User: The target is the ribonuclease VapC from Alphaproteobacteria: MMIDASALVAILLREPDAAELVMAIADAKAPFTSPIAVYETICALMRVNAWGAPEAEAAVREFLDAGSIRVCATTDGMISTAAMAFDRFGKGRHPAQLNLGNCFAYACAKTYRAPLLHKGDDFPRTDLELVHKG
The starting design is a 63-residue minibinder: MSKAERRRMRRNLRAFQKLLREQIAEKEAALAAGESSEEQAADFKRKIKFMRWLLRIPPPLKL

Predicted complex (target, then binder):
Amino acid sequence: MMIDASALVAILLREPDAAELVMAIADAKAPFTSPIAVYETICALMRVNAWGAPEAEAAVREFLDAGSIRVCATTDGMISTAAMAFDRFGKGRHPAQLNLGNCFAYACAKTYRAPLLHKGDDFPRTDLELVHKG
Amino acid sequence: MSKAERRRMRRNLRAFQKLLREQIAEKEAALAAGESSEEQAADFKRKIKFMRWLLRIPPPLKL
Repeated sequence: MMIDASALVAILLREPDAAELVMAIADAKAPFTSPIAVYETICALMRVNAWGAPEAEAAVREFLDAGSIRVCATTDGMISTAAMAFDRFGKGRHPAQLNLGNCFAYACAKTYRAPLLHKGDDFPRTDLELVHKG
Repeated sequence: MSKAERRRMRRNLRAFQKLLREQIAEKEAALAAGESSEEQAADFKRKIKFMRWLLRIPPPLKL
């Protein structure tokens, strides 16, 4: 199960669906995320908490450790997959309106053949396999 | 932050905590019943540890 930044942020900020997202992670056998998703989550915590990067990163990494969530590398092979995701589903090209972060989350999920845990309506408008809620 | 926003965030926090406590209690009861396989018991213990950690960590926003 690939965990998108949107899910990480929702959990860490205790958004209304945070508990459901925690349950999905707890039930996964091999939950993982990407460096880009971690970076996006760090930036979100810095903004909300007025934290510096070290404090925000420490909080995110403590959560990743507590949930046994690996950080899998972004690879050279993901470039083509991300570019094709933008071509098909990208902002200004398709109703899914994927941005840079979304396209690399797409590429990560496709490369590792993993369903994506996410929040929002962008990824459901793509061909990705999504984590089933409930 | 407005008063309405703080109330909404407090409600979200309480709902989050309630659900996690219910899940922990369910898994602890299953462990106490002694009907879990070794693999299931280890899995429940990991989930309980994770959820208890989340209950200890305050949300990053001041309420």
Where do they meet?

Advisor: The binder's first helix lies along target residues R14 to M23. Its second helix covers a largely nonpolar patch around target V22, A26, F63 and A66, and the loop that follows reaches target L13, V48 and W51. All structures and binding outcomes here are computed rather than measured. Each design is compared with the parent sequence, the best one so far.

User: Would L20→Y be considered an affinity-maturing change?

Advisor: No, it is predicted to erode affinity sharply. L20, in the first helix, rests against target A19, while the tyrosine version has no reliable placement on the target. The larger ring may not fit where the two helices meet.

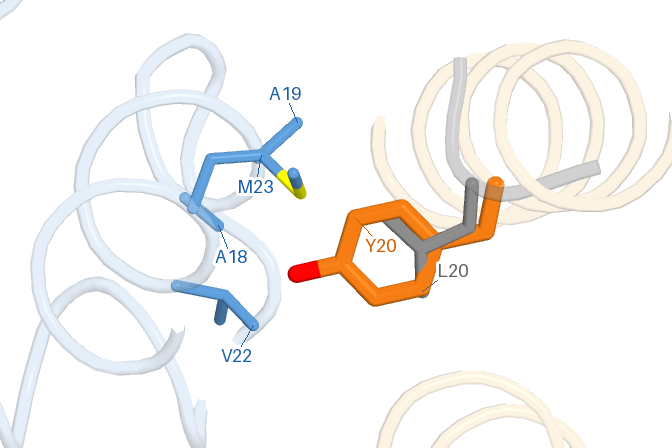
L20→Y beside target A19, V22 and M23, with the old side chain gray, the new one orange and target residues blue. These views use one predicted model apiece and draw its polar contacts as dashes; the text goes by what most predictions agree on, which may be fewer bonds.

User: What does F16→E do to binding?

Advisor: It weakens predicted binding. F16 spreads from the first helix across target R14, A18, A19 and V22. With glutamate the bound arrangement is uncertain, plausibly because a charged group replaces the ring covering this mostly nonpolar surface.

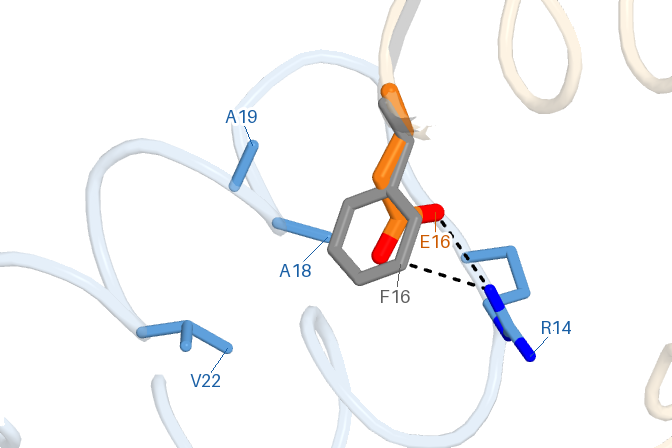
F16→E with target R14, A18, A19 and V22.

User: How would you describe the impact of L19→Y on binding?

Advisor: Negligible, according to the prediction. This first-helix residue keeps its contact with target A19 and now reaches M23. However, binder L20 leaves target A19 and binder L54 loses its backbone hydrogen bond to target R14, so gains and losses may cancel.

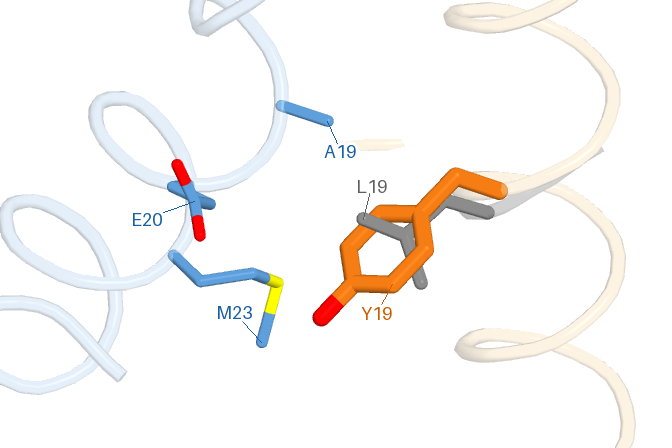
L19→Y with target A19, E20 and M23.

User: Tell me whether I57→Y leaves binding better or worse than in the parent sequence.

Advisor: Better, as modelled, and Y57 is carried forward. In the loop, isoleucine only grazes target R14, whereas tyrosine hydrogen-bonds to it through the binder's backbone. The ring may therefore help indirectly, by positioning the loop.

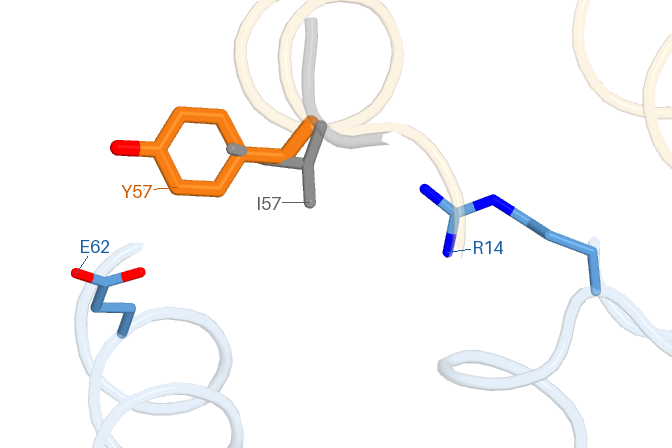
I57→Y with target R14 and E62.

User: Would F16→Q count as an affinity-maturing change?

Advisor: No, it erodes predicted affinity. Glutamine hydrogen-bonds to the target backbone at R14, E15 and P16 and still touches A19, but gives up the ring's packing against R14, A18 and V22. Polar groups must shed water to form such bonds, which probably makes them a poor trade for nonpolar coverage.

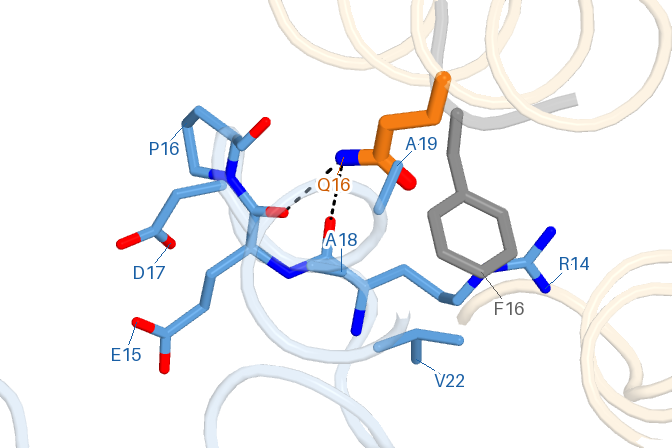
F16→Q with target R14, E15, P16 and A19.

User: What do W53→N and L54→Y together do to binding?

Advisor: They greatly weaken predicted binding. In the second helix, W53 lies against target E62, F63 and A66, and L54 against target V22 and F63. No dependable complex emerges for this design. Lost aromatic surface or crowding by tyrosine could each be responsible.

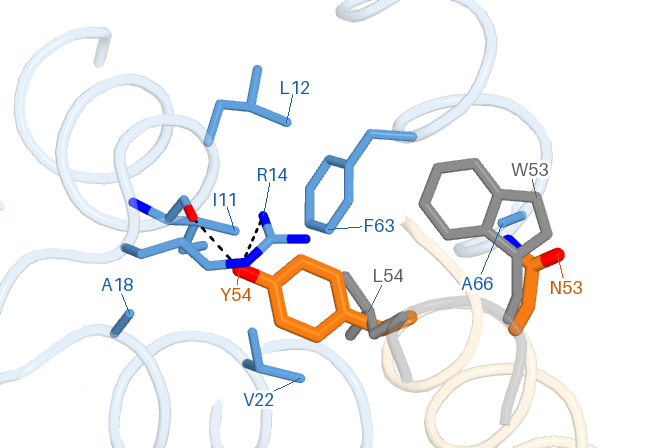
W53→N and L54→Y with target R14, V22, F63 and A66.

User: How would you describe the impact of L61→Y?

Advisor: Positive, by the prediction, so Y61 joins the parent sequence. The loop's leucine touches target V48 and N49. Tyrosine keeps V48, leans on target L13 and hydrogen-bonds to its backbone, which may secure this end of the binder.

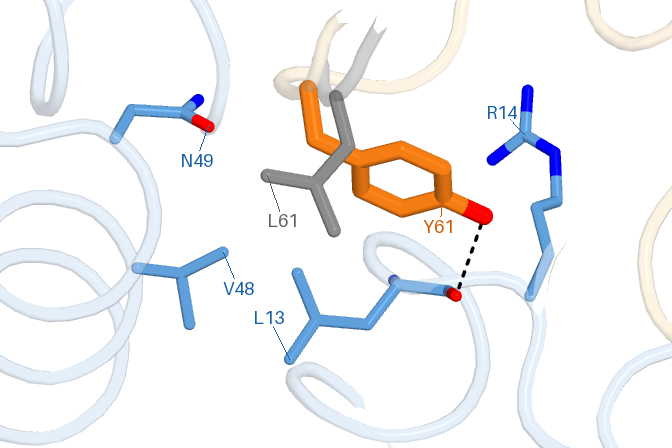
L61→Y with target L13, V48 and N49.

User: Does N12→Y leave binding better or worse?

Advisor: Worse, as computed. Both side chains touch target P16 from the first helix. Elsewhere, binder P60 loses its contact with target L45 and its backbone hydrogen bond to target N49, suggesting that the bulky ring shifts how the binder sits.

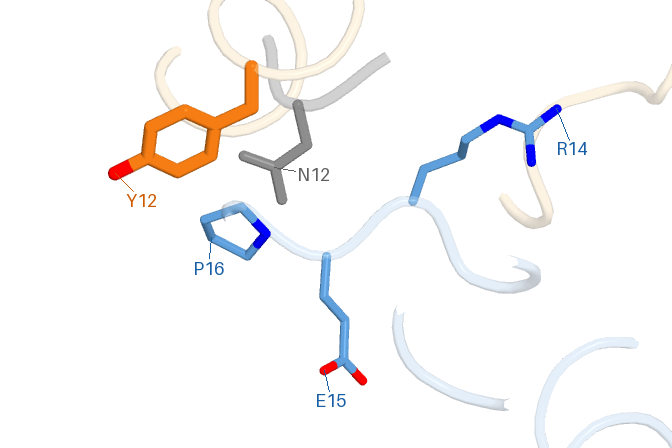
N12→Y with target R14, E15 and P16.

User: Would F50→S mature affinity?

Advisor: No, predicted affinity falls steeply. From the second helix, F50 nestles among target V22, I25, A26, F63, A66 and G67. The serine design has no convincing bound structure, probably because a small polar side chain leaves that hydrophobic patch unfilled.

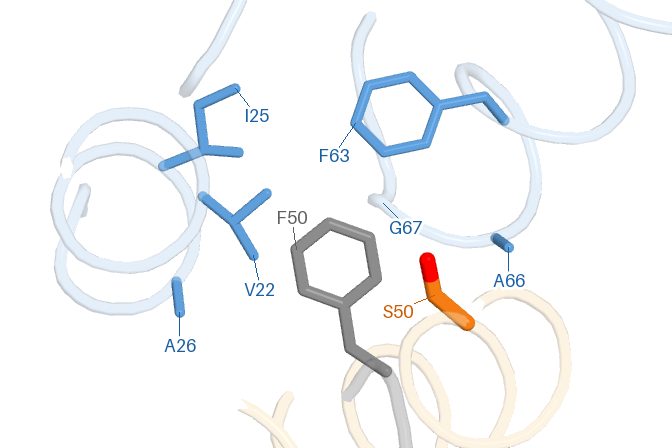
F50→S with target V22, I25, A26, F63, A66 and G67.

User: What does W53→F do to binding?

Advisor: It strengthens predicted binding, and F53 is kept. The smaller ring still meets target E62 and A66 but leaves target F63. Binder Y57 now lies against target F63 and L12 and hydrogen-bonds to the backbone of target A59. Trimming one ring seems to make room for another, though binder L54 loses its bond to target R14.

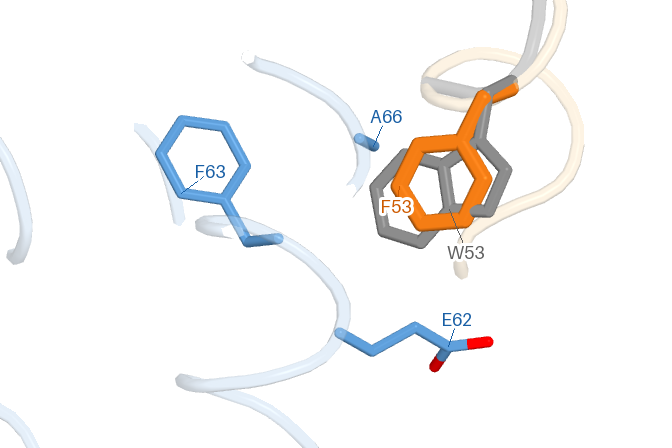
W53→F with target E62, F63 and A66.

User: How would you describe the impact of R46→V with P58→A?

Advisor: Strongly negative, in the prediction. R46, in the second helix, hydrogen-bonds to the backbone of target A26, and P58 in the loop brushes target R14. Neither replacement holds a contact, and binder Y57 leaves target F63. The lost bond, a looser loop or valine's poor fit to helices could all contribute.

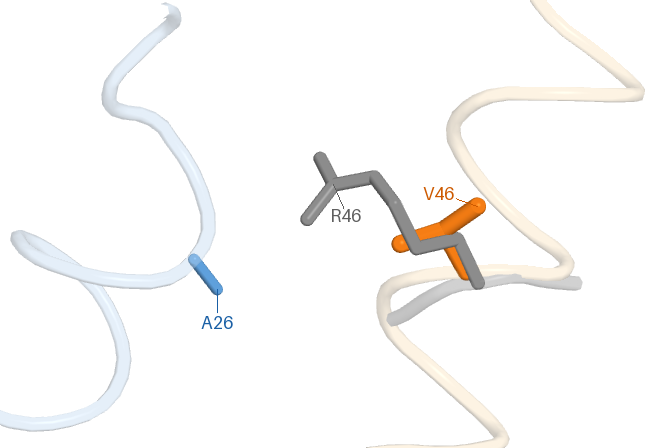
R46→V with target A26.

User: Tell me whether F44→K with Y57→H leaves binding better or worse.

Advisor: Neither; predicted binding is about equal, so the parent sequence stays. Position 44, in the second helix, has no lasting target contact either way. Histidine loses tyrosine's contacts with target L12, A59, E62 and F63 but keeps the backbone bond to target R14. That bond may be what matters most here, though the paired change clouds the comparison.

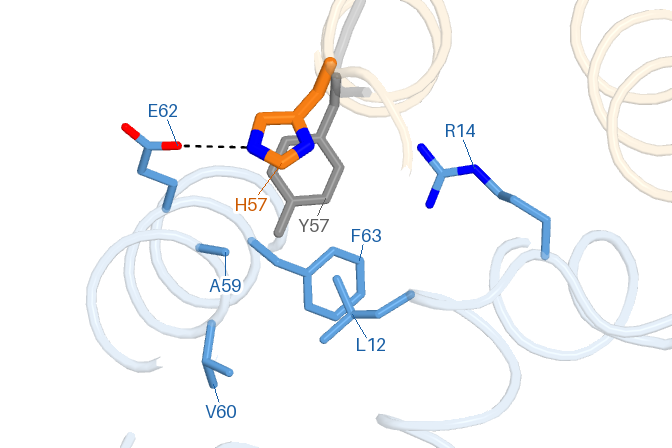
Y57→H with target L12, R14, A59, E62 and F63.

User: Would N12→Q be considered affinity-maturing?

Advisor: No, it erodes modelled affinity. Glutamine touches target P16 as asparagine does, and only the contact between binder Y57 and target E62 disappears. The contacts explain little, but tyrosine also fares worse here, so a short side chain may fit better.

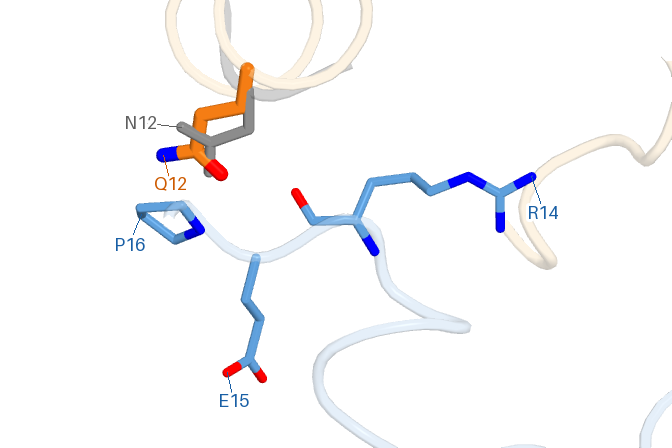
N12→Q with target R14, E15 and P16.

User: What do M51→Y and Y61→F do to binding?

Advisor: Nothing notable; predicted binding holds steady, and the pair is not adopted. In the second helix, M51 skims target M23, while tyrosine settles against target V22 and A26. F61 still touches target L13 but, lacking a hydroxyl, loses the hydrogen bond, and it also leaves target V48. A gain at one site may offset a loss at the other.

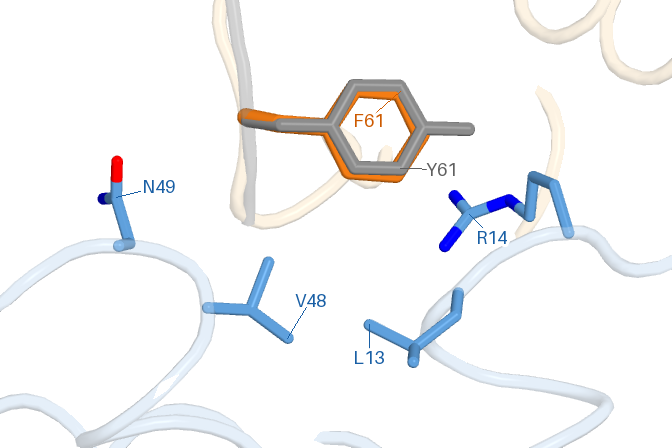
Y61→F with target L13, V48 and N49.

User: How would you describe the impact of K3→E with A41→K?

Advisor: Negligible, as modelled. These positions, in the first and second helices respectively, make no sustained target contact before or after, which is probably why the new charges matter little.

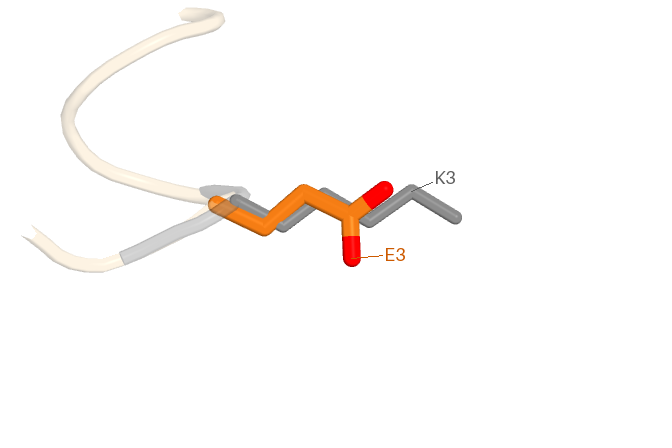
K3→E, with no target residue near enough to draw.

User: Does F53→V leave binding better or worse?

Advisor: Much worse, by the prediction. Valine keeps target A66 but loses E62, and binder Y57 loses its hold on target L12, A59 and F63. A short, branched side chain seems unable to replace the ring's coverage, and may also unsettle the helix.

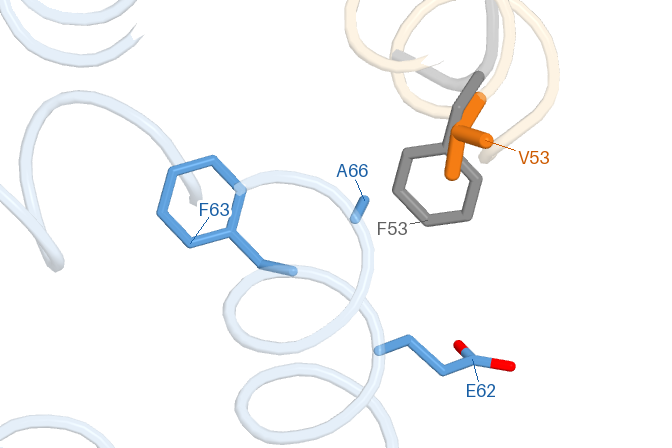
F53→V with target E62, F63 and A66.

User: Would L19→A with M51→Y be considered affinity-maturing?

Advisor: Yes, the pair is predicted to mature affinity, and both changes are kept. Y51 again reaches target V22 and A26, while the new alanine makes only glancing contact with target A19. The ring may add useful packing as alanine eases the fit of the first helix, but neither change is tested alone, so the credit cannot be assigned.

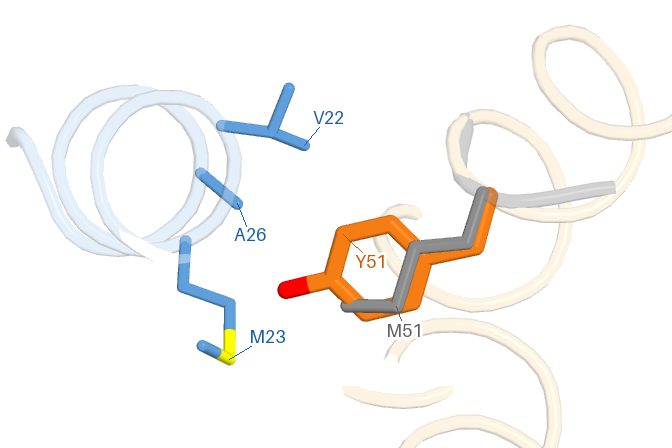
M51→Y with target V22, M23 and A26.

User: What does Q23→M do to binding?

Advisor: Nothing notable; computed binding holds steady, and Q23 stays. Either side chain rests on target M23 from the first helix, and binder F50 regains target I25 without evident benefit. Extra hydrophobicity here appears to add little.

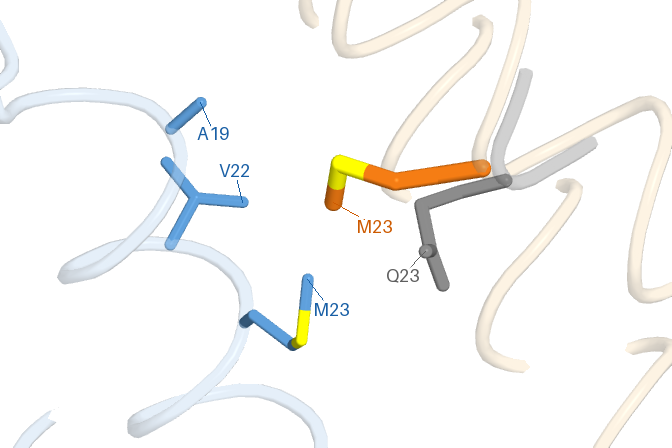
Q23→M with target A19, V22 and M23.

User: Which design is best overall?

Advisor: The one carrying L19→A, M51→Y, W53→F, I57→Y and L61→Y. Its interface is modelled with confidence, and it is predicted to bind far better than the start.

Its sequence is: MSKAERRRMRRNLRAFQKALREQIAEKEAALAAGESSEEQAADFKRKIKFYRFLLRYPPPYKL

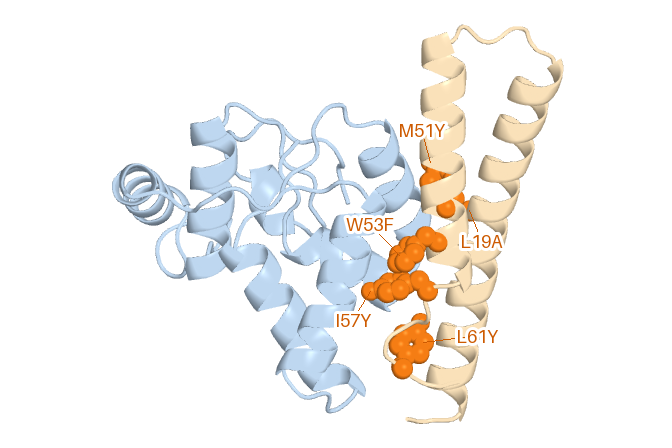
The whole final complex, with the target pale blue, the binder pale orange and side chains that differ from the start as orange spheres.

User: What does this target want from a binder?

Advisor: The predictions favor aromatic rings on its nonpolar surfaces: binder F16 over target A18, A19 and V22, and binder F50 among target V22, A26, F63 and A66, flanked by binder Y51 and L54. Y51 is favored in combination with alanine at binder position 19. At position 53, phenylalanine does better than the larger tryptophan and much better than valine.

Around that core, they favor hydrogen bonds involving backbone atoms: binder Y57 to target R14, binder Y61 to target L13, and possibly binder R46 to target A26. Binder K47 also forms a salt bridge with target D27, and binder P60 sits against target L13, L45 and W51, though neither is varied.

On the binder, the predictions argue against polar replacements for F16 or F50, larger residues at N12, and tyrosine at L20, as well as the pairs W53→N with L54→Y and R46→V with P58→A.